Client: What surface does this nanobody cover on its target, a bacterial DUF302 domain-containing protein?

Target: MSAYGIRRILDVPYETAIEKITAALKEQGFGVLTEIDMKATLKKKLDVDVDQYVILGACNPHLAYTALQKEQEIGLLLPCNVIVYAHEGKSVVSILDPEVMMGVTDNDALKSIAGQAREKLEAALNMI

Starting binder: EVQLVESGGGLVQAGGSLRLSCVASGIIFTLGRSAWYRQPPGNERDWVATIRFDDTSYADSVKGRFTVSRDNAKNTLYLQMNSLEPEDTATYYCWDLVEAIWGQGTLVTVSS

The two are predicted to dock like this:
Amino acid sequence: MSAYGIRRILDVPYETAIEKITAALKEQGFGVLTEIDMKATLKKKLDVDVDQYVILGACNPHLAYTALQKEQEIGLLLPCNVIVYAHEGKSVVSILDPEVMMGVTDNDALKSIAGQAREKLEAALNMI
Amino acid sequence: EVQLVESGGGLVQAGGSLRLSCVASGIIFTLGRSAWYRQPPGNERDWVATIRFDDTSYADSVKGRFTVSRDNAKNTLYLQMNSLEPEDTATYYCWDLVEAIWGQGTLVTVSS
Repeated sequence: MSAYGIRRILDVPYETAIEKITAALKEQGFGVLTEIDMKATLKKKLDVDVDQYVILGACNPHLAYTALQKEQEIGLLLPCNVIVYAHEGKSVVSILDPEVMMGVTDNDALKSIAGQAREKLEAALNMI
Repeated sequence: EVQLVESGGGLVQAGGSLRLSCVASGIIFTLGRSAWYRQPPGNERDWVATIRFDDTSYADSVKGRFTVSRDNAKNTLYLQMNSLEPEDTATYYCWDLVEAIWGQGTLVTVSS
């Protein structure tokens, strides 16, 4: 278990886990802006077969806008990445902990935003 | 407004074929992850097939019988269902990742 993520293990298929977390994120105001399918990408680029793994870039526009007003280069730490991967017959959903990520900055104005983001992301994980 | 509208369901005998369509408005079915799900009577909604770019994947229960495809010019997602079995009876829904939305569903009934 990574020190920089919050996670849930689901006893559902990989594709269903993607649908579930996406719906839960939407309920918390987070839309998916980017998708990287690691299995497809590594097969195409390196001809390597790996298990199902997707990276989703999730964004709450209100929180992102507020963060941008406090830190011009905050885009280097956005969007909040969400991963879903197959492991031992189950699906793992793990979301970047924004409080850990914002901890790399010296900008105290970001603490409240990071806390609000974490609260919403944890609520999304608790719904699935 | 963003909508997904499924059509093409109906009553078919076992061994038959149907093609389902899902027309999108307010979004475009390009480059993204889209999927078909089905909900058998009295059961949970189950994943059926996914398409992302040119990559497709299928649930084991439908592999070799169903084909998902997309016509970008018509902004339409398709599910070609062949060799239908009574166990395929369900309401079929299309789903799209970008807006995390469902269509209203189209009923497929396979009689024995």

Consultant: It covers a helix and neighbouring strands, where the target's acidic E15, E19, E35 and D37 lie alongside its I18, T22 and V32. Every structure and binding verdict here comes from computation, not experiment. Numbering runs sequentially along each chain, without an antibody scheme, and residues are the binder's unless I say target.

Client: G32L with D54A: keep or toss?

Consultant: Neither G32, in the CDR1 loop, nor D54, in CDR2, touches the target steadily. Toss; predicted binding worsens. The variant has no reliable placement on the target, so contacts cannot explain why.

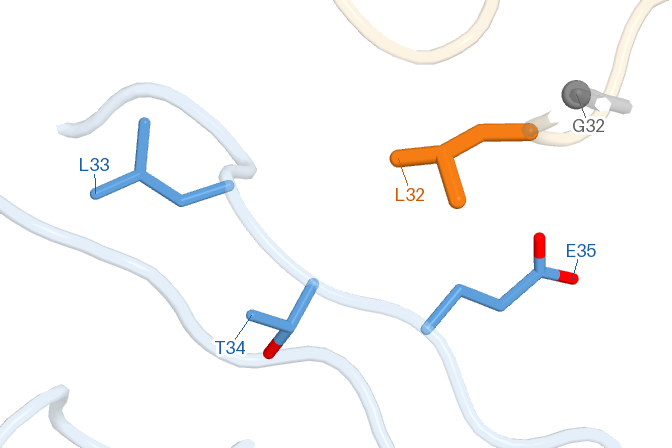
G32L near target L33, T34 and E35, with the old side chain gray, the new orange and target residues blue. Dashes in these pictures mark polar contacts in a single prediction; the text goes by what most predictions agree on, which may be fewer bonds.

Client: How does G32L with L97N alter recognition of the target?

Consultant: G32 has no steady partner, while L97, in CDR3, rests against target T22, V32 and E35. Modelled recognition worsens. The binder's position becomes uncertain, and neither mutation can be singled out.

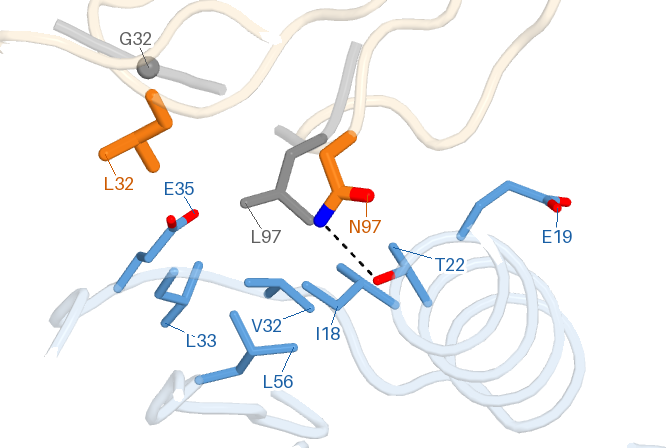
L97N and G32L near target T22, V32, L33 and E35.

Client: Would D54A with L97N hurt how the binder sticks?

Consultant: D54 makes no lasting contact, and L97 lies against target T22, V32 and E35. No, I expect little effect, so the starting design stays. N97 packs against and hydrogen-bonds to target T22, and A100 reaches target K26, perhaps offsetting the lost leucine contacts.

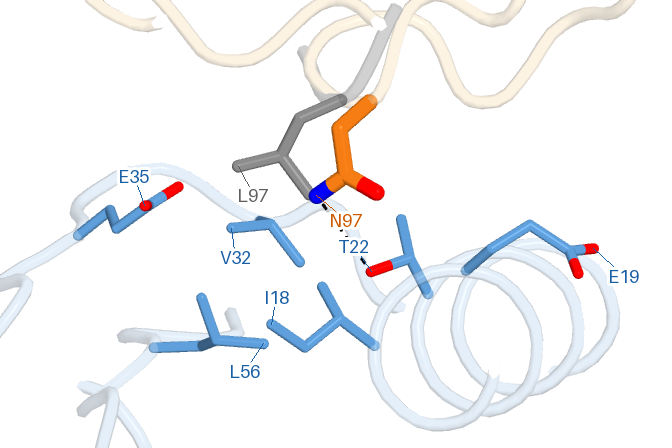
L97N near target T22, V32 and E35.

Client: Would L31D with F53G be a step backward?

Consultant: Neither L31 in CDR1 nor F53 in CDR2 holds onto the target. No, it is a predicted step forward, and both mutations enter the best design so far. The replacements make no steady contact either, so the effect may be indirect, perhaps through loop shape.

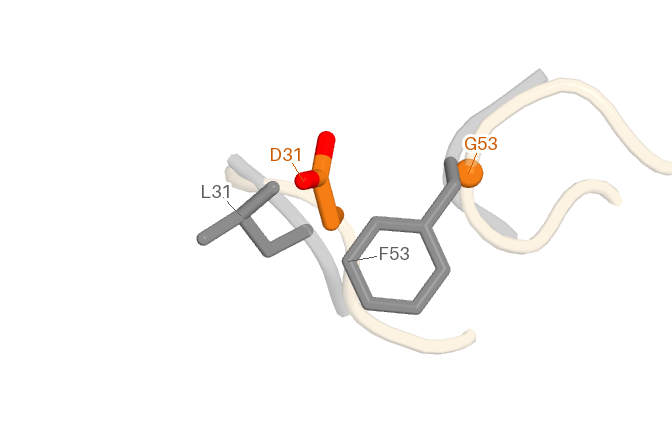
F53G and L31D, with no target residue close enough to show.

Client: Would R33G with V98L disrupt binding?

Consultant: R33 in CDR1 forms salt bridges with target E15, E35 and D37 and leans on target I18; V98 in CDR3 grazes target V32. Yes, predicted binding is severely disrupted. No dependable arrangement emerges. Removing a positive charge from that acidic cluster is the likelier cause, though V98L may contribute.

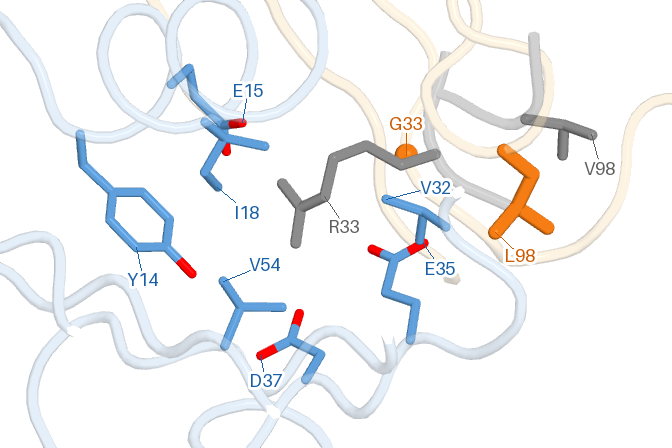
R33G and V98L near target E15, I18, V32, E35 and D37.

Client: What does S34T with L97N do to affinity?

Consultant: S34 in CDR1 has no steady contact; L97 still covers target T22, V32 and E35. Predicted affinity rises, and both mutations carry forward. N97 hydrogen-bonds to target T22, while A100 shifts from target T22 to K26, gaining a backbone hydrogen bond. T34 finds no partner. The new bonds may help, but L97N was neutral in an earlier pairing, so context probably matters.

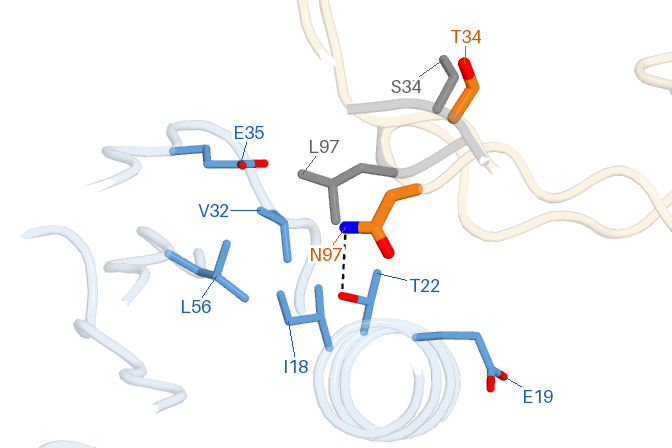
L97N and S34T near target E19, T22, V32 and E35.

Client: T50K with N97Q: keep or toss?

Consultant: T50 in CDR2 hydrogen-bonds to target E15, and N97 to target T22. Toss; computed binding is far worse. K50 gains salt bridges with target E15 and D37, and Q97 keeps its predecessor's bond, but A100 loses its backbone bond to target K26. That hardly explains so large a drop; the longer side chains may fit poorly.

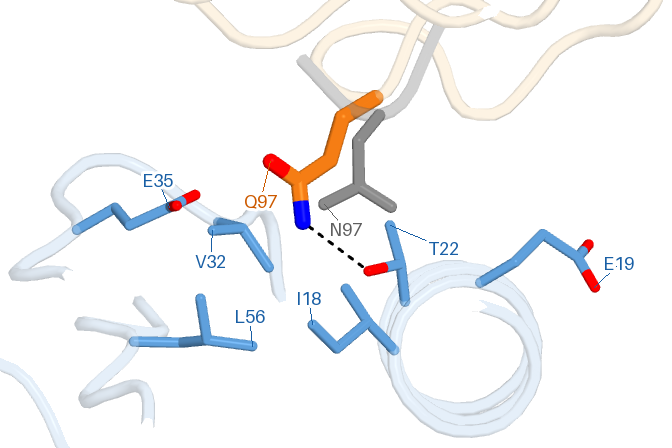
N97Q near target T22, V32 and E35.

Client: How does S57E with N97R alter recognition?

Consultant: S57 in CDR2 brushes target E15, and N97 bonds to target T22. Predicted recognition worsens sharply. R97 trades that partner for a salt bridge with target E35 and a hydrogen bond to the backbone of target V32. E57 only skims target E15, K39 and Q52. Arginine's bulk, or another acid near an acidic surface, may outweigh the gains.

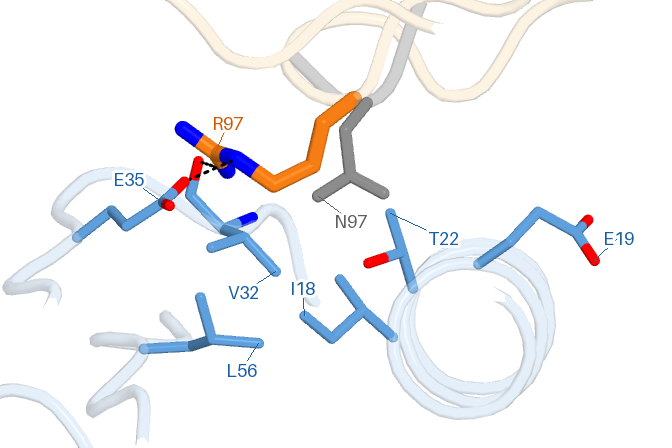
N97R near target T22, V32 and E35.

Client: Would R33V with S57Y hurt the binder's grip?

Consultant: R33 bridges target E15, E35 and D37, while S57 scarcely reaches target E15. Yes, it is predicted to hurt. The binder docks differently, with V33 against target R8 and Y57 against target A123, N126 and M127. Losing arginine probably loosens its hold on the original site.

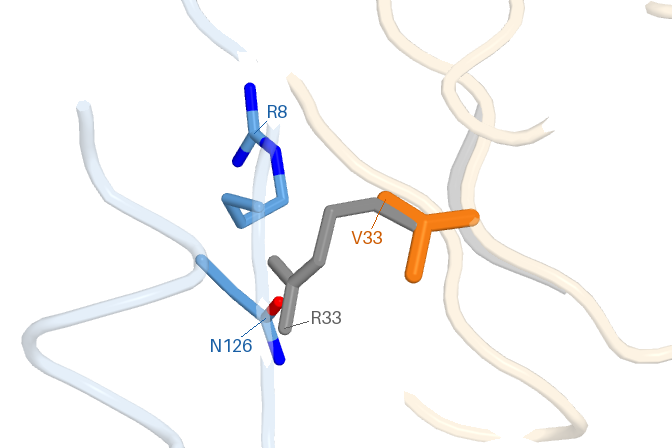
R33V near target R8 and N126, with the old binder laid onto the new pose.

Client: Would N97L with A100K be a step backward?

Consultant: N97 bonds to target T22, and A100 sits against target K26, also bonding to it through the backbone. Yes, modelled binding falls a long way. No trustworthy placement remains. Lysine beside target K26 could cause repulsion or crowding, though its effect is not isolated.

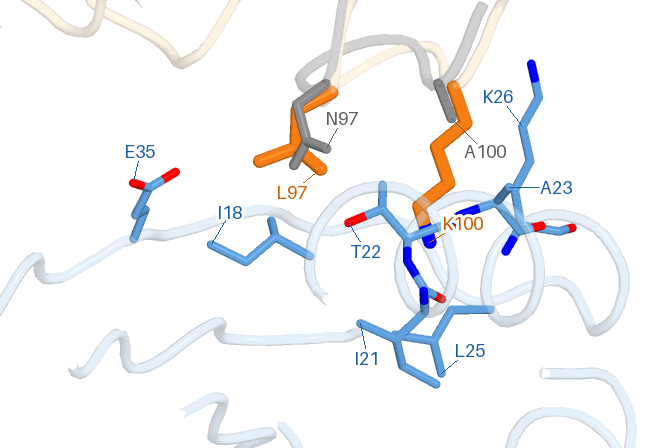
N97L and A100K near target T22, K26 and E35, with the variant laid onto the earlier design's pose.

Client: Would S57E with N97L disrupt binding?

Consultant: S57 lightly touches target E15; N97 hydrogen-bonds to target T22. Yes, predicted binding weakens. L97 regains packing against target V32 and E35 but cannot make that bond, and E57 merely grazes target K39. Either the lost bond or the added negative charge could be responsible.

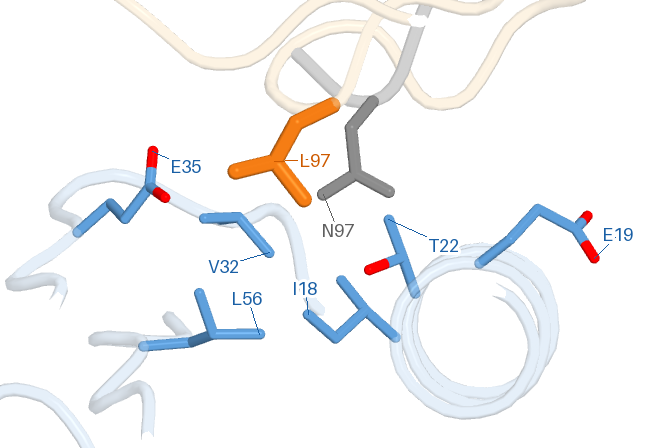
N97L near target T22, V32 and E35.

Client: What does G32L with V98A do to affinity?

Consultant: In the best design so far, neither G32 nor V98 contacts the target steadily. Predicted affinity rises, and both mutations are kept. L32 lies along target strand residues L33, T34 and E35, while A98 brushes target V32. R33 swaps its salt bridge to target E35 for a backbone hydrogen bond, R33 and S57 gain hydrogen bonds to target E15, and N97 loses its bond to target T22. Leucine's packing plausibly helps, but earlier G32L variants fared worse, so it may depend on V98A or the other retained mutations.

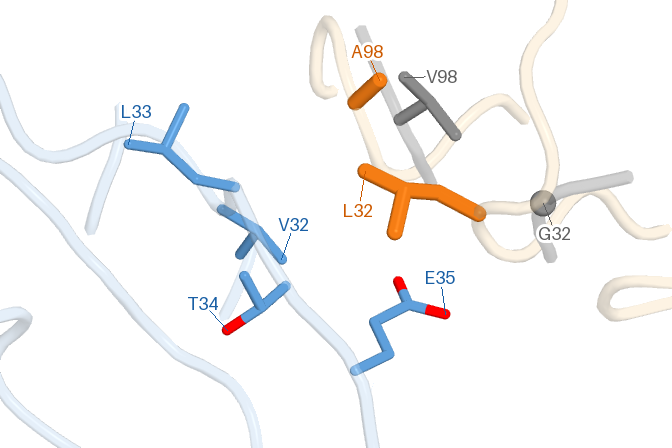
G32L and V98A near target V32, L33, T34 and E35.

Client: L32I with R52G: keep or toss?

Consultant: L32 covers target L33, T34 and E35; R52 in CDR2 forms salt bridges with target E35 and D37. Toss; expected binding worsens. I32 shifts to target V32 and L33, and G52 loses contact. R33 picks up both salt bridges but gives up a hydrogen bond to target E15, apparently too little compensation.

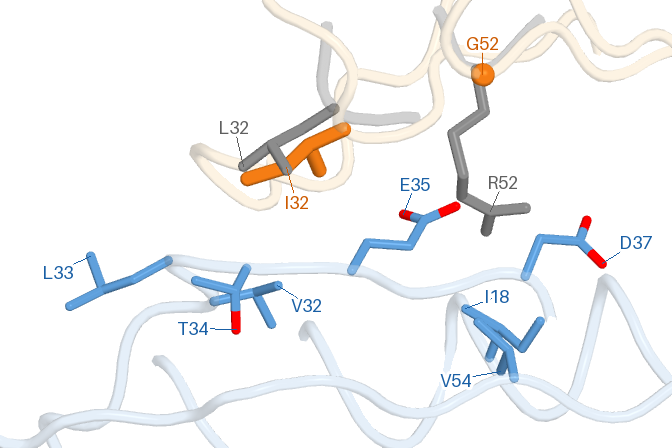
L32I and R52G near target V32, L33, E35 and D37.

Client: How does R33H with T50N alter recognition?

Consultant: R33 engages target E15, I18 and E35, and T50 hydrogen-bonds to target E15. Computed recognition worsens. N50 preserves that bond, but H33 contacts only target E35. Shorter and mostly uncharged, histidine probably cannot replace arginine's salt bridge to target E15.

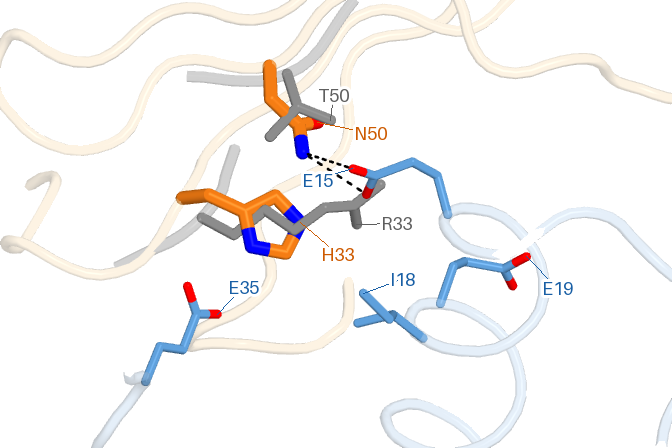
R33H and T50N near target E15, I18, E19 and E35.

Client: Would T34N with R52N hurt how the binder sticks?

Consultant: T34 has no steady partner, while R52 pairs with target E35 and D37. Yes, it is predicted to hurt badly. N52 manages only a hydrogen bond to target E35, and L32 loses its packing there. Lost charge is a likely cause, though N34, also without steady contact, could act indirectly.

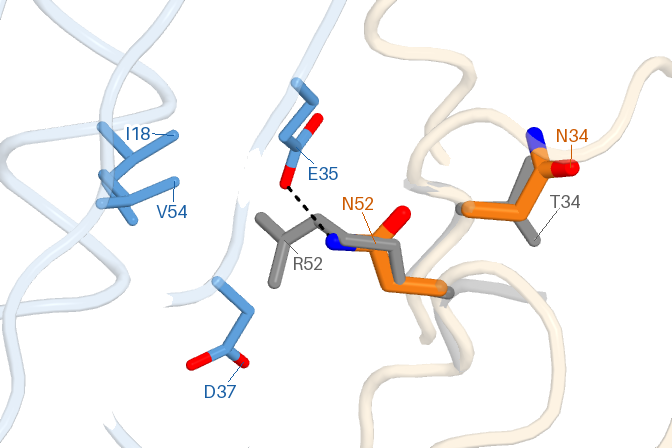
R52N and T34N near target I18, E35, D37 and V54.

Client: Would R52T with N97V be a step backward?

Consultant: R52 bridges target E35 and D37, and N97 now hydrogen-bonds to target E35. Yes, predicted binding worsens. T52 touches and hydrogen-bonds to target E35, and V97 settles against target T22 and V32. These neutral contacts probably cannot replace the salt bridges.

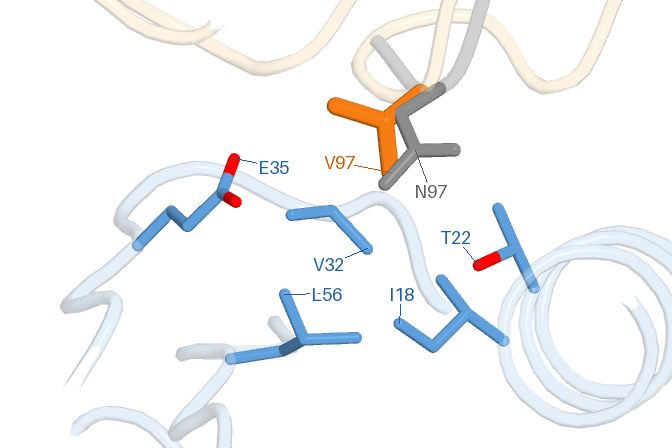
N97V near target T22, V32 and E35.

Client: Which design is best overall?

Consultant: The one carrying L31D, G32L, S34T, F53G, L97N and V98A. It is predicted to bind far better than the start, with a confidently modelled interface.

Final binder: EVQLVESGGGLVQAGGSLRLSCVASGIIFTDLRTAWYRQPPGNERDWVATIRGDDTSYADSVKGRFTVSRDNAKNTLYLQMNSLEPEDTATYYCWDNAEAIWGQGTLVTVSS

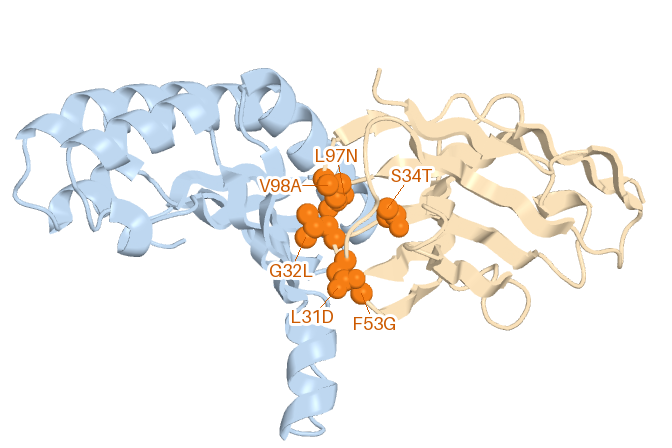
The final complex, with the target pale blue, the binder pale orange and side chains that differ from the start as orange spheres.

Client: What does this target want from a binder?

Consultant: The predictions favor long, positive side chains at 33 and 52, with R33 facing target E15 and R52 facing target E35 and D37. They also favor leucine at 32 along the target strand, given the accompanying mutations, and small polar residues for hydrogen bonds: T50 and S57 to target E15, and N97 to target E35 or T22.

The aromatic Y37, W47, W95 and W102 cover the target helix, and D55 pairs with target K44, though no variant tests them. Near target K26, the models suggest keeping the E99 backbone bond and a small residue at 100.

They disfavor replacing either arginine, lysine at 50 or 100, glutamate at 57, and long side chains at 97. Extra salt bridges alone do not ensure better predicted binding. Because every variant pairs two mutations, each single-position preference remains an inference.